# A nanobody against UPF0235 protein LL06_21790: design review

## The starting design and how it sits

The target is UPF0235 protein LL06_21790 from Hoeflea, possibly a single domain of it, and the binder is a 121-residue nanobody. Nothing here is measured: all structures and outcomes are computed predictions.

Target sequence: MSAWVTPRDGAIDVAIRLTPGASLDGIDGLVEDAAGGVRLKARVRAVAEDNKANRAIEKLVAKRLGITKSSVRVVSGETSRSKVLRIEGDPQDLAARLGGLVTAG

Starting design: QVQLQESGGGLEQPGGSLRLSCATSGVTSGIRAVGWYRQAPGKQRELVATFVFPAFTAYADFVEGRFTISRDNAKNTVYLQMNGLRPEDTAVYYCHALSLSRDYPNKADYWGQGTQVTVSS

The predicted pose of the binder on its target:
């Protein structure tokens, strides 16, 4: 299984599949693409223009983890539904908390 | 209290394999993740792989698909299967358990004593 979370020094990178323009913001669990890559599936109400969807996913993830918004940044895929977020903090702690979000109903 | 009992280190040749084991015992109800860190001489300790309960895994980039972390629920044991070993993998490997009790960054960390992995150059 491809890693959707990659630990870094003082951070993690998280692979995301983002649907903009949705009716609600939400984290929908994991999705696997045809190549076997795994991403965290998320939806935001914000439309895919002028970085609105990017700022929305940064805010959503920060809120769900209980961390500051400035700790979460899109670092890859700014114009793609397939994005990478970098989340600053203790990589094991953040990965564990993300795991809780995926399994929560 | 949580106790970690680790094993499986040793000396290998490049391209070889080792399997590290970490058994957890004690008051484990709050444990959310068990994983492996490594520390080479003169370097900072770095996360190699983590198993986040119930089934999510993450690997550092340098693993490059060579290591696999897994869990045997019946034995409360987490394994690191290390294949394709390289001299750069030489380090002390530490089992680590993470207990989360509140919002970030509140946590408790439990560490094993470490097991040496040496890959000859």
């Amino acid at each position: 299984m491809s890693a959707w979370v990659t630990p870094r020094d003082g951070a993690i990178d998280v692979a995301i599949r983002l649907t903009p323009g949705a009716s609600l913001d939400g984290i929908d669990g994991l999705v696997e693409d045809a190549a076997g890559g795994v991403r965290l599936k998320a939806r935001v109400r914000a439309v895919a223009e002028d970085n609105k969807a990017n700022r929305a996913i940064e805010k959503l993830v920060a809120k769900r983890l209980g961390i500051t918004k400035s700790s979460v940044r899109v670092v890859s895929g700014e114009t793609s539904r397939s994005k990478v977020l970098r989340i600053e903090g203790d990589p094991q702690d953040l990965a564990a908390r993300l795991g809780g979000l995926v399994t929560a109903g | 209290q949580v106790q970690l009992q680790e094993s499986g280190g040793g000396l290998e040749q490049p391209g070889g394999s080792l399997r590290l084991s970490c058994a957890t015992s004690g008051v484990t109800s709050g444990i959310r993740a068990v994983g492996w860190y490594r520390q080479a001489p003169g370097k900072q300790r770095e996360l190699v792989a983590t198993f986040v309960f119930p089934a999510f895994t993450a690997y550092a980039d340098f693993v490059e698909g060579r290591f696999t972390i897994s869990r045997d629920n019946a034995k409360n044991t987490v394994y690191l299967q290390m294949n394709g070993l390289r001299p750069e993998d030489t380090a002390v490997y530490y089992c680590h358990a993470l207990s989360l009790s509140r919002d970030y960054p509140n946590k408790a960390d439990y560490w094993g004593q470490g097991t040496q992995v040496t890959v000859s150059s």

Residues are numbered sequentially along each chain, without an antibody numbering scheme.

The nanobody sits against the target helix that begins at P91. Binder residues A33, Y37, L47, T50, H96 and L98 surround target Q92, with T50 and H96 hydrogen bonding to it. On one side, CDR2 residues F56 and A58 reach the target's N-terminal strand, where framework D61 forms a salt bridge with target R8. On the other, CDR3 covers target D90, D93 and R97.

Mutations are all in the binder. Each design is built from and compared with the parent, meaning the best design so far.

## CDR2 and CDR3 along the helix

P54Q replaces a CDR2 proline that only grazes target T103. Once it is made, the binder is predicted to grip the target more loosely than the parent does. No reliable pose emerges, and so faint an original contact does not explain the loss. Proline stays.

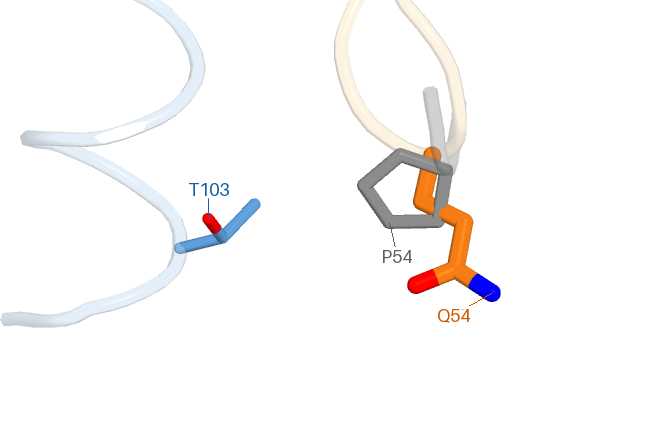
P54Q near target T103, with the old side chain gray, the new one orange and the target's residues blue. Throughout, dashed lines are the polar contacts of just the one model drawn; the text goes by what most predictions agree on, which may be fewer bonds.

Y104G removes a CDR3 tyrosine that lies against target I67, D93, L94 and R97 and hydrogen bonds to the backbone of D90. When it is modeled, the complex is essentially unaffected. Glycine makes no lasting contact, and binder L100 loses its packing on target A96 and R97. The tyrosine seems to contribute less than its contacts suggest, but without a gain the parent is kept.

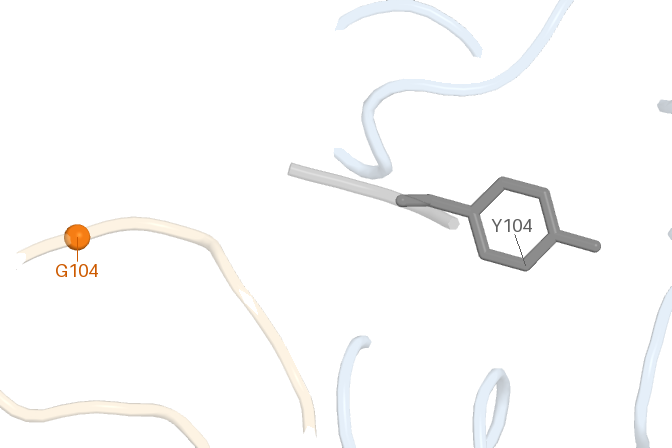
Y104G, with the old binder laid onto the new pose and no target residue close enough to draw.

T50N changes the CDR2 threonine that both touches and hydrogen bonds to target Q92. This design is predicted to underperform the parent by a wide margin and is dropped. Its placement is uncertain. Asparagine can also form hydrogen bonds, so the likely difficulty is fitting its larger amide where a hydroxyl serves.

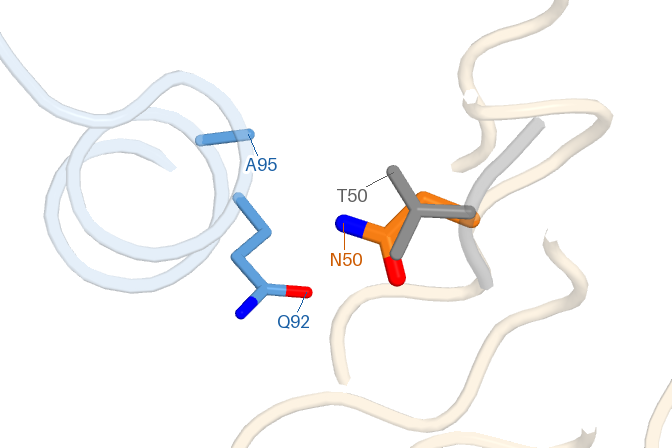
T50N with target Q92 and A95.

D103E lengthens an acidic CDR3 side chain that just brushes target R97. With it, the binder is expected to hold the target about as tightly as the parent does. E103 makes a backbone hydrogen bond with that arginine but no salt bridge, so the extra reach apparently adds little. Aspartate stays.

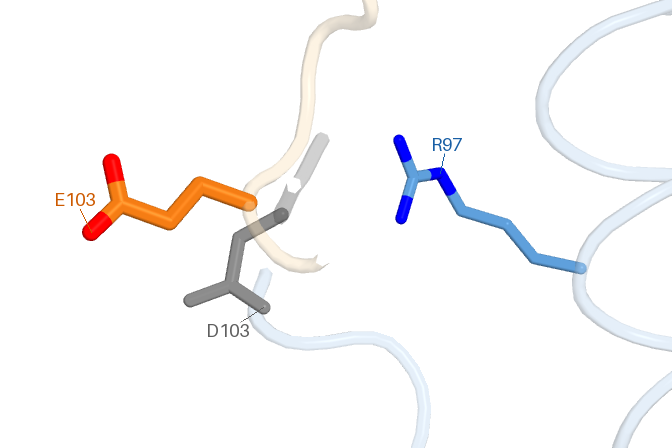
D103E beside target R97.

V52I enlarges a CDR2 valine resting on target A96. The modeled complex is about as stable as before. Isoleucine reaches target A95 as well, while binder Y37 loses its packing on target Q92. The gain and loss may offset each other, and valine is retained.

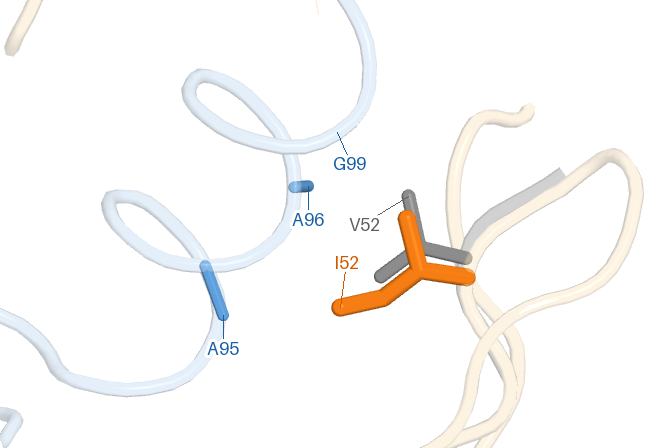
V52I with target A95, A96 and G99.

F56Q replaces the CDR2 ring lying between target W4 and V5 on one side and A95 and G99 on the other. The resulting binder falls short of the parent in predicted binding and is set aside. It has no dependable pose, probably because a flexible, polar amide is a poor substitute for a flat ring on this nonpolar patch.

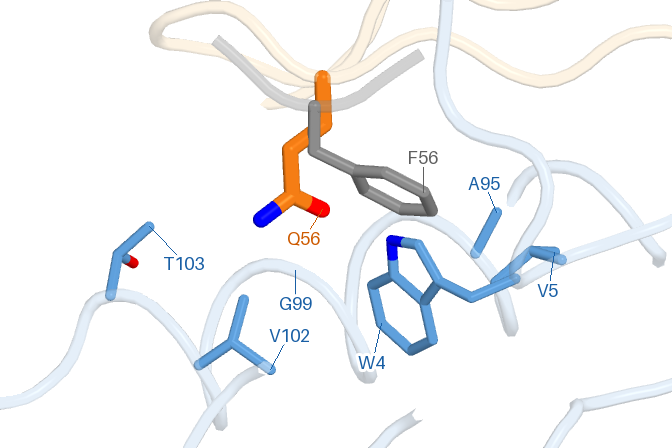
F56Q among target W4, V5, A95, G99, V102 and T103.

## The acidic patch and the N-terminal strand

K107R alters the CDR3 lysine that forms a salt bridge with target D90 and leans on D93. Once it is made, the predicted grip is tighter than the parent's, and this design becomes the parent. Arginine keeps the same contacts. Its broader charged group may meet the acids more comfortably in this setting, though the contacts reveal no clear advantage.

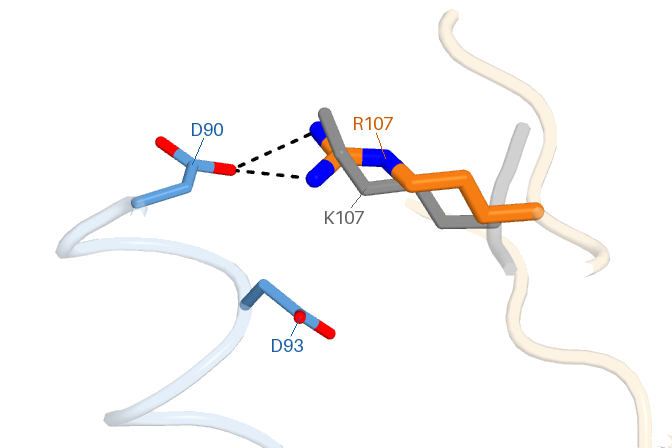
K107R facing target D90 and D93.

Y59I replaces a CDR2 tyrosine that skims target T6 and P7. When it is modeled, the stability of the complex hardly changes. Isoleucine touches target V5, T6 and P7 only lightly, suggesting that neither side chain does much directly at the strand. The parent stands.

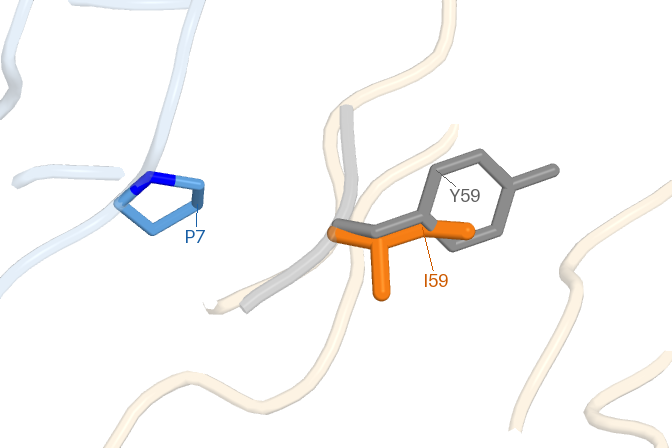
Y59I next to target P7.

## The helix face and the neighboring acids

A33L enlarges a CDR1 alanine that, in this parent, lightly touches target Q92 and A96. The design is predicted to bind far less well than the parent and is discarded. It cannot be placed with confidence, plausibly because leucine needs more room than the helix leaves.

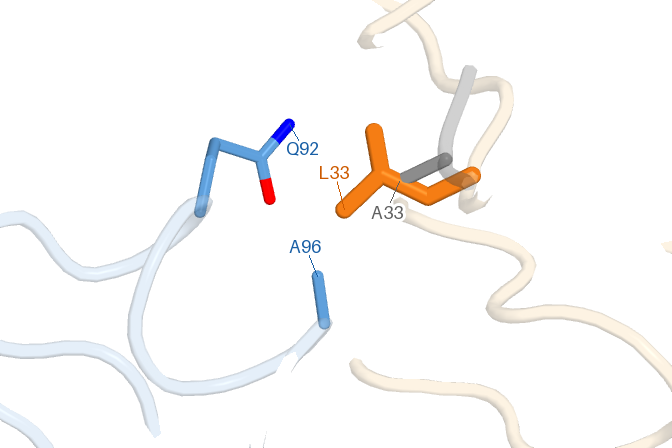
A33L with target Q92 and A96.

A33S adds only a hydroxyl to the same alanine beside target Q92 and A96. With this mutation, the expected grip is much looser than the parent's, and again the pose is unresolved. Bulk alone cannot easily explain both results, so the site probably needs a side chain that is both small and nonpolar. Alanine stays.

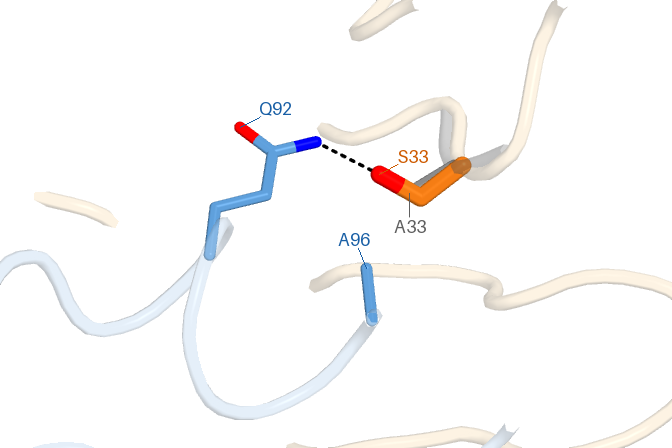
A33S with target Q92 and A96.

R107T puts a short, neutral residue in place of the arginine that pairs with target D90 and rests on D93. The modeled complex is destabilized, so arginine is kept. There is no trustworthy pose to inspect, but threonine lacks the charge and reach that lysine and arginine share, which likely matters beside two acids.

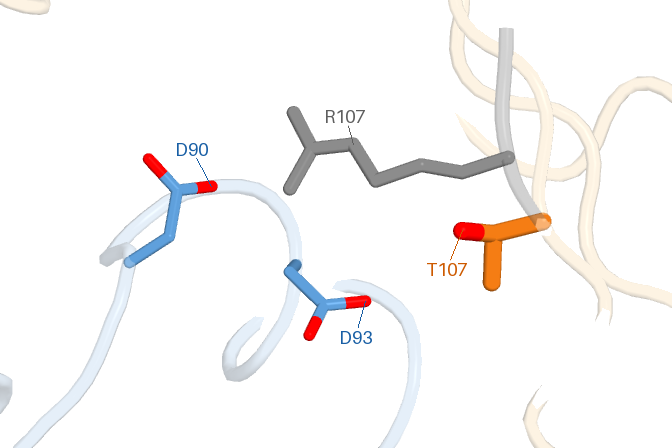
R107T near target D90 and D93.

V52R replaces the valine that now contacts both target A95 and A96. This binder trails the parent badly in predicted binding and is dropped. No convincing arrangement emerges. Two alanines offer nothing to balance a long, charged side chain, which may be why this position accepts valine and isoleucine but not arginine.

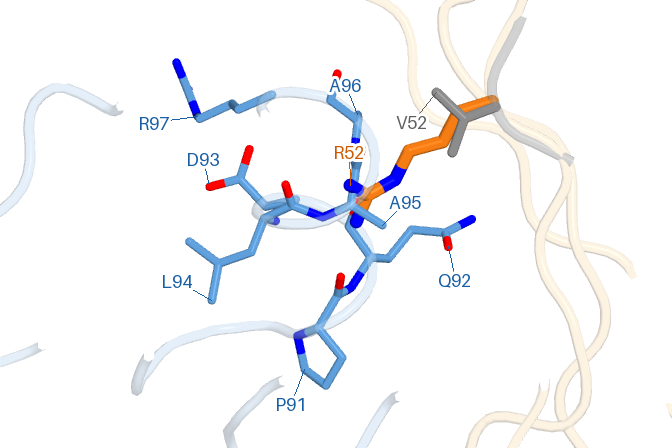
V52R laid onto the parent's pose, with target P91 through R97.

H96D changes a histidine at the base of CDR3 that has only a glancing contact with target Q92 in this parent. Once it is made, the binder is predicted to hold the target more tightly, and the design becomes the parent. D96 hydrogen bonds to target Q92. Binder G35 and R102 gain backbone hydrogen bonds with target Q92 and R97 respectively, and binder Y104 settles against target I67. A carboxylate is a good acceptor for a glutamine amide and may help seat it among the surrounding residues.

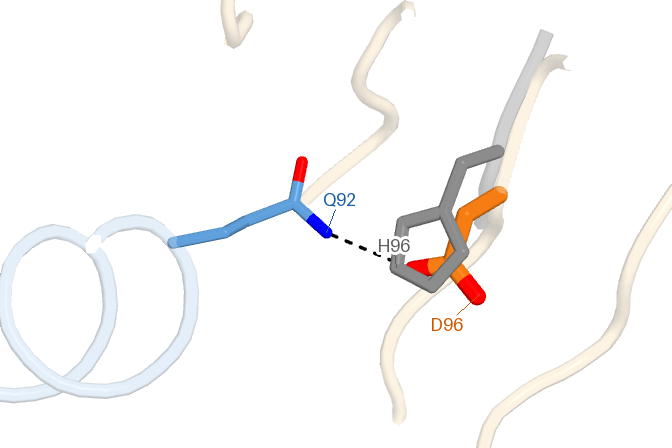
H96D beside target Q92.

L100R replaces a CDR3 leucine lying across target A96 and R97. When it is modeled, the complex is less stable, so leucine stays. The new arginine finds no steady partner, and target Q92 loses its packing with binder A33 and T50 and its bond to G35. Repulsion from target R97 could be disturbing the fit along the helix.

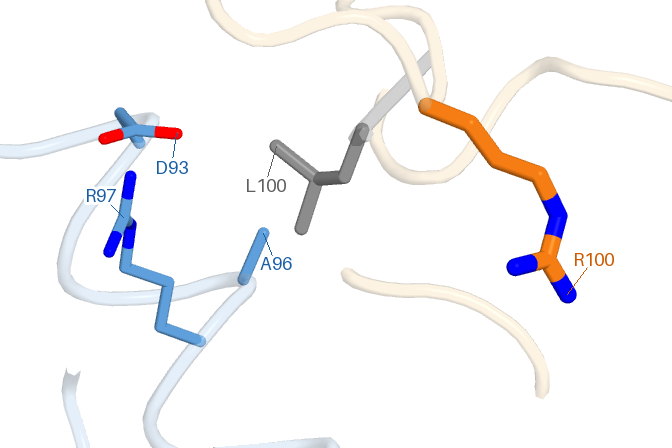
L100R with target D93, A96 and R97.

G35Y adds a ring to the CDR1 glycine whose backbone hydrogen bonds to target Q92. The design is computed to bind far more weakly than the parent and is discarded. Its pose is undetermined. Most likely, tyrosine fills the space the glutamine needs to reach the binder's backbone.

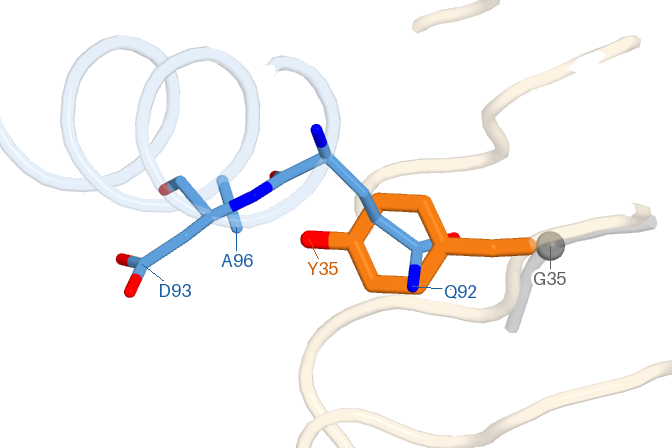
G35Y laid onto the parent's pose, with target Q92, D93 and A96.

## The flanks and the Q92 pocket

F56W/Y104R changes both flanks. Binder F56 lies against target W4, V5 and A95, while Y104 covers target I67, D93, L94 and R97 and bonds to the D90 backbone. With both mutations, the predicted grip is far looser, and neither is kept.

W56 retains only target W4, and R104 has no persistent contact. Binder P54 moves against target T103, but hydrogen bonds are lost from binder G35 and T50 to target Q92 and from binder R102 to target R97. The earlier tolerance of Y104G casts some suspicion on the bulky tryptophan, yet arginine also brings positive charge near target R97, so the cause remains open.

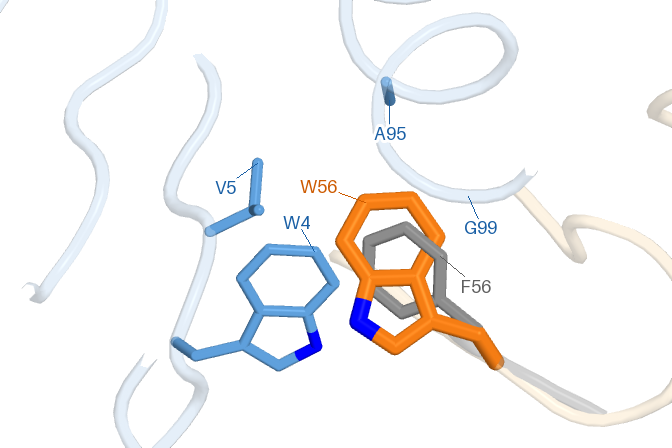
F56W with target W4, V5, A95 and G99.

Y59I/R107K replaces the tyrosine skimming target T6 and P7, along with the arginine that now contacts and forms salt bridges with both target D90 and D93. The modeled complex is stabilized, and this design becomes the parent. I59 remains peripheral, while K107 pairs with target D90 and rests on D93.

These contacts do not explain the gain. Before H96D, Y59I was neutral and arginine was preferred to lysine, so the effects seem to depend on the surrounding sequence, and neither mutation can take the credit alone.

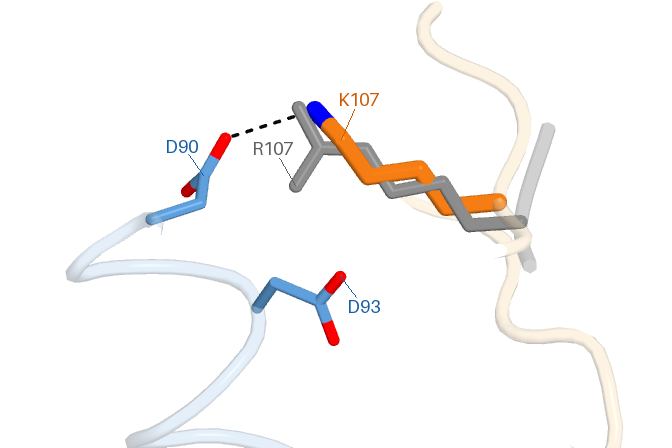
R107K facing target D90 and D93.

R32K/T50S changes a CDR1 arginine that grazes target A96 and G100 and the threonine that touches and bonds to target Q92. The design is predicted to underperform the parent and is not carried forward. K32 brushes only target A96. S50 keeps both kinds of contact with target Q92, but binder Y37 loses its hydrogen bond to that glutamine. Threonine's methyl group may help shape the pocket, although R32K could also be responsible.

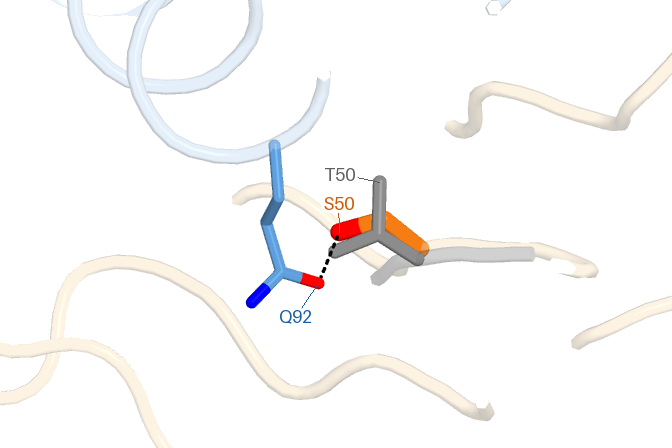
T50S beside target Q92.

P54Q is now made in the current parent, where the proline still only grazes target T103. Once it is made, the binder is expected to grip more tightly than the parent, and the mutation is kept. Glutamine itself scarcely touches that threonine. However, binder A55 gains packing on target G99 and binder F56 on target L98, while binder A33 loses its packing on target Q92. Removing proline may let CDR2 settle against the helix. Since the same mutation hurts the starting design, any such benefit appears to depend on the intervening changes.

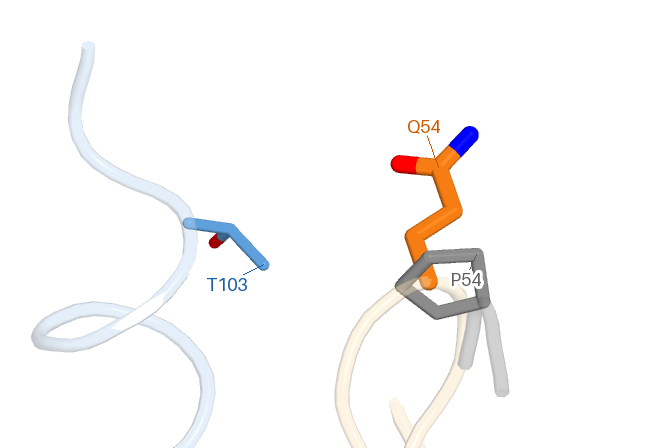
P54Q near target T103.

## The whole interface

The best design overall is this last one, which differs from the start by P54Q/Y59I/H96D, with position 107 back at lysine. Its predicted binding is far better than the starting design's, and its interface is modeled with confidence.

Final design: QVQLQESGGGLEQPGGSLRLSCATSGVTSGIRAVGWYRQAPGKQRELVATFVFQAFTAIADFVEGRFTISRDNAKNTVYLQMNGLRPEDTAVYYCDALSLSRDYPNKADYWGQGTQVTVSS

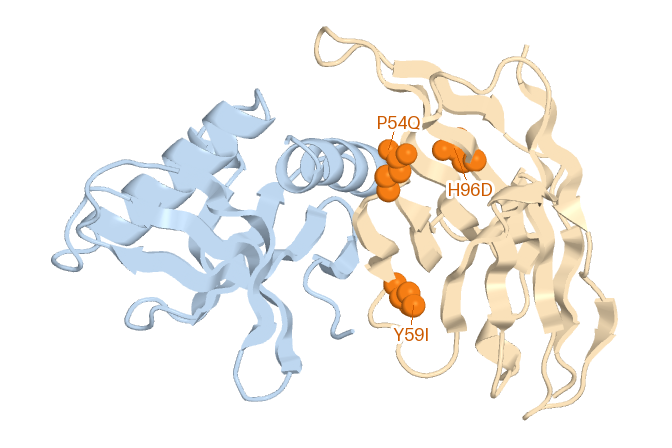
The final complex, with the target pale blue, the binder pale orange and side chains that differ from the start as orange spheres.

## What this target wants from a binder

The predictions chiefly favor a close-fitting pocket for target Q92. Binder D96 and Y37 supply hydrogen bonds, while L47, T50 and L98 form the walls. Alanine at binder position 33, glycine at 35 and threonine at 50 are best left in place, since A33L, A33S, G35Y and T50N each bring a large predicted loss.

Along the helix and the adjoining strand, the models prefer nonpolar binder side chains: valine or isoleucine at 52, phenylalanine at 56 and leucine at 100. They disfavor arginine at 52 or 100, glutamine at 56 and the pair F56W/Y104R, although removing the Y104 side chain alone is tolerated in the starting design.

Opposite target D90 and D93, the predictions favor a long, positive side chain at binder position 107 over threonine, with the choice of lysine or arginine depending on context. The salt bridge from binder D61 to target R8 appears in both the starting and final designs, but its contribution is untested. At the rim, binder Q54 and I59 belong to the best predicted combination, yet neither helps when first introduced, so such positions deserve another look whenever the pocket changes.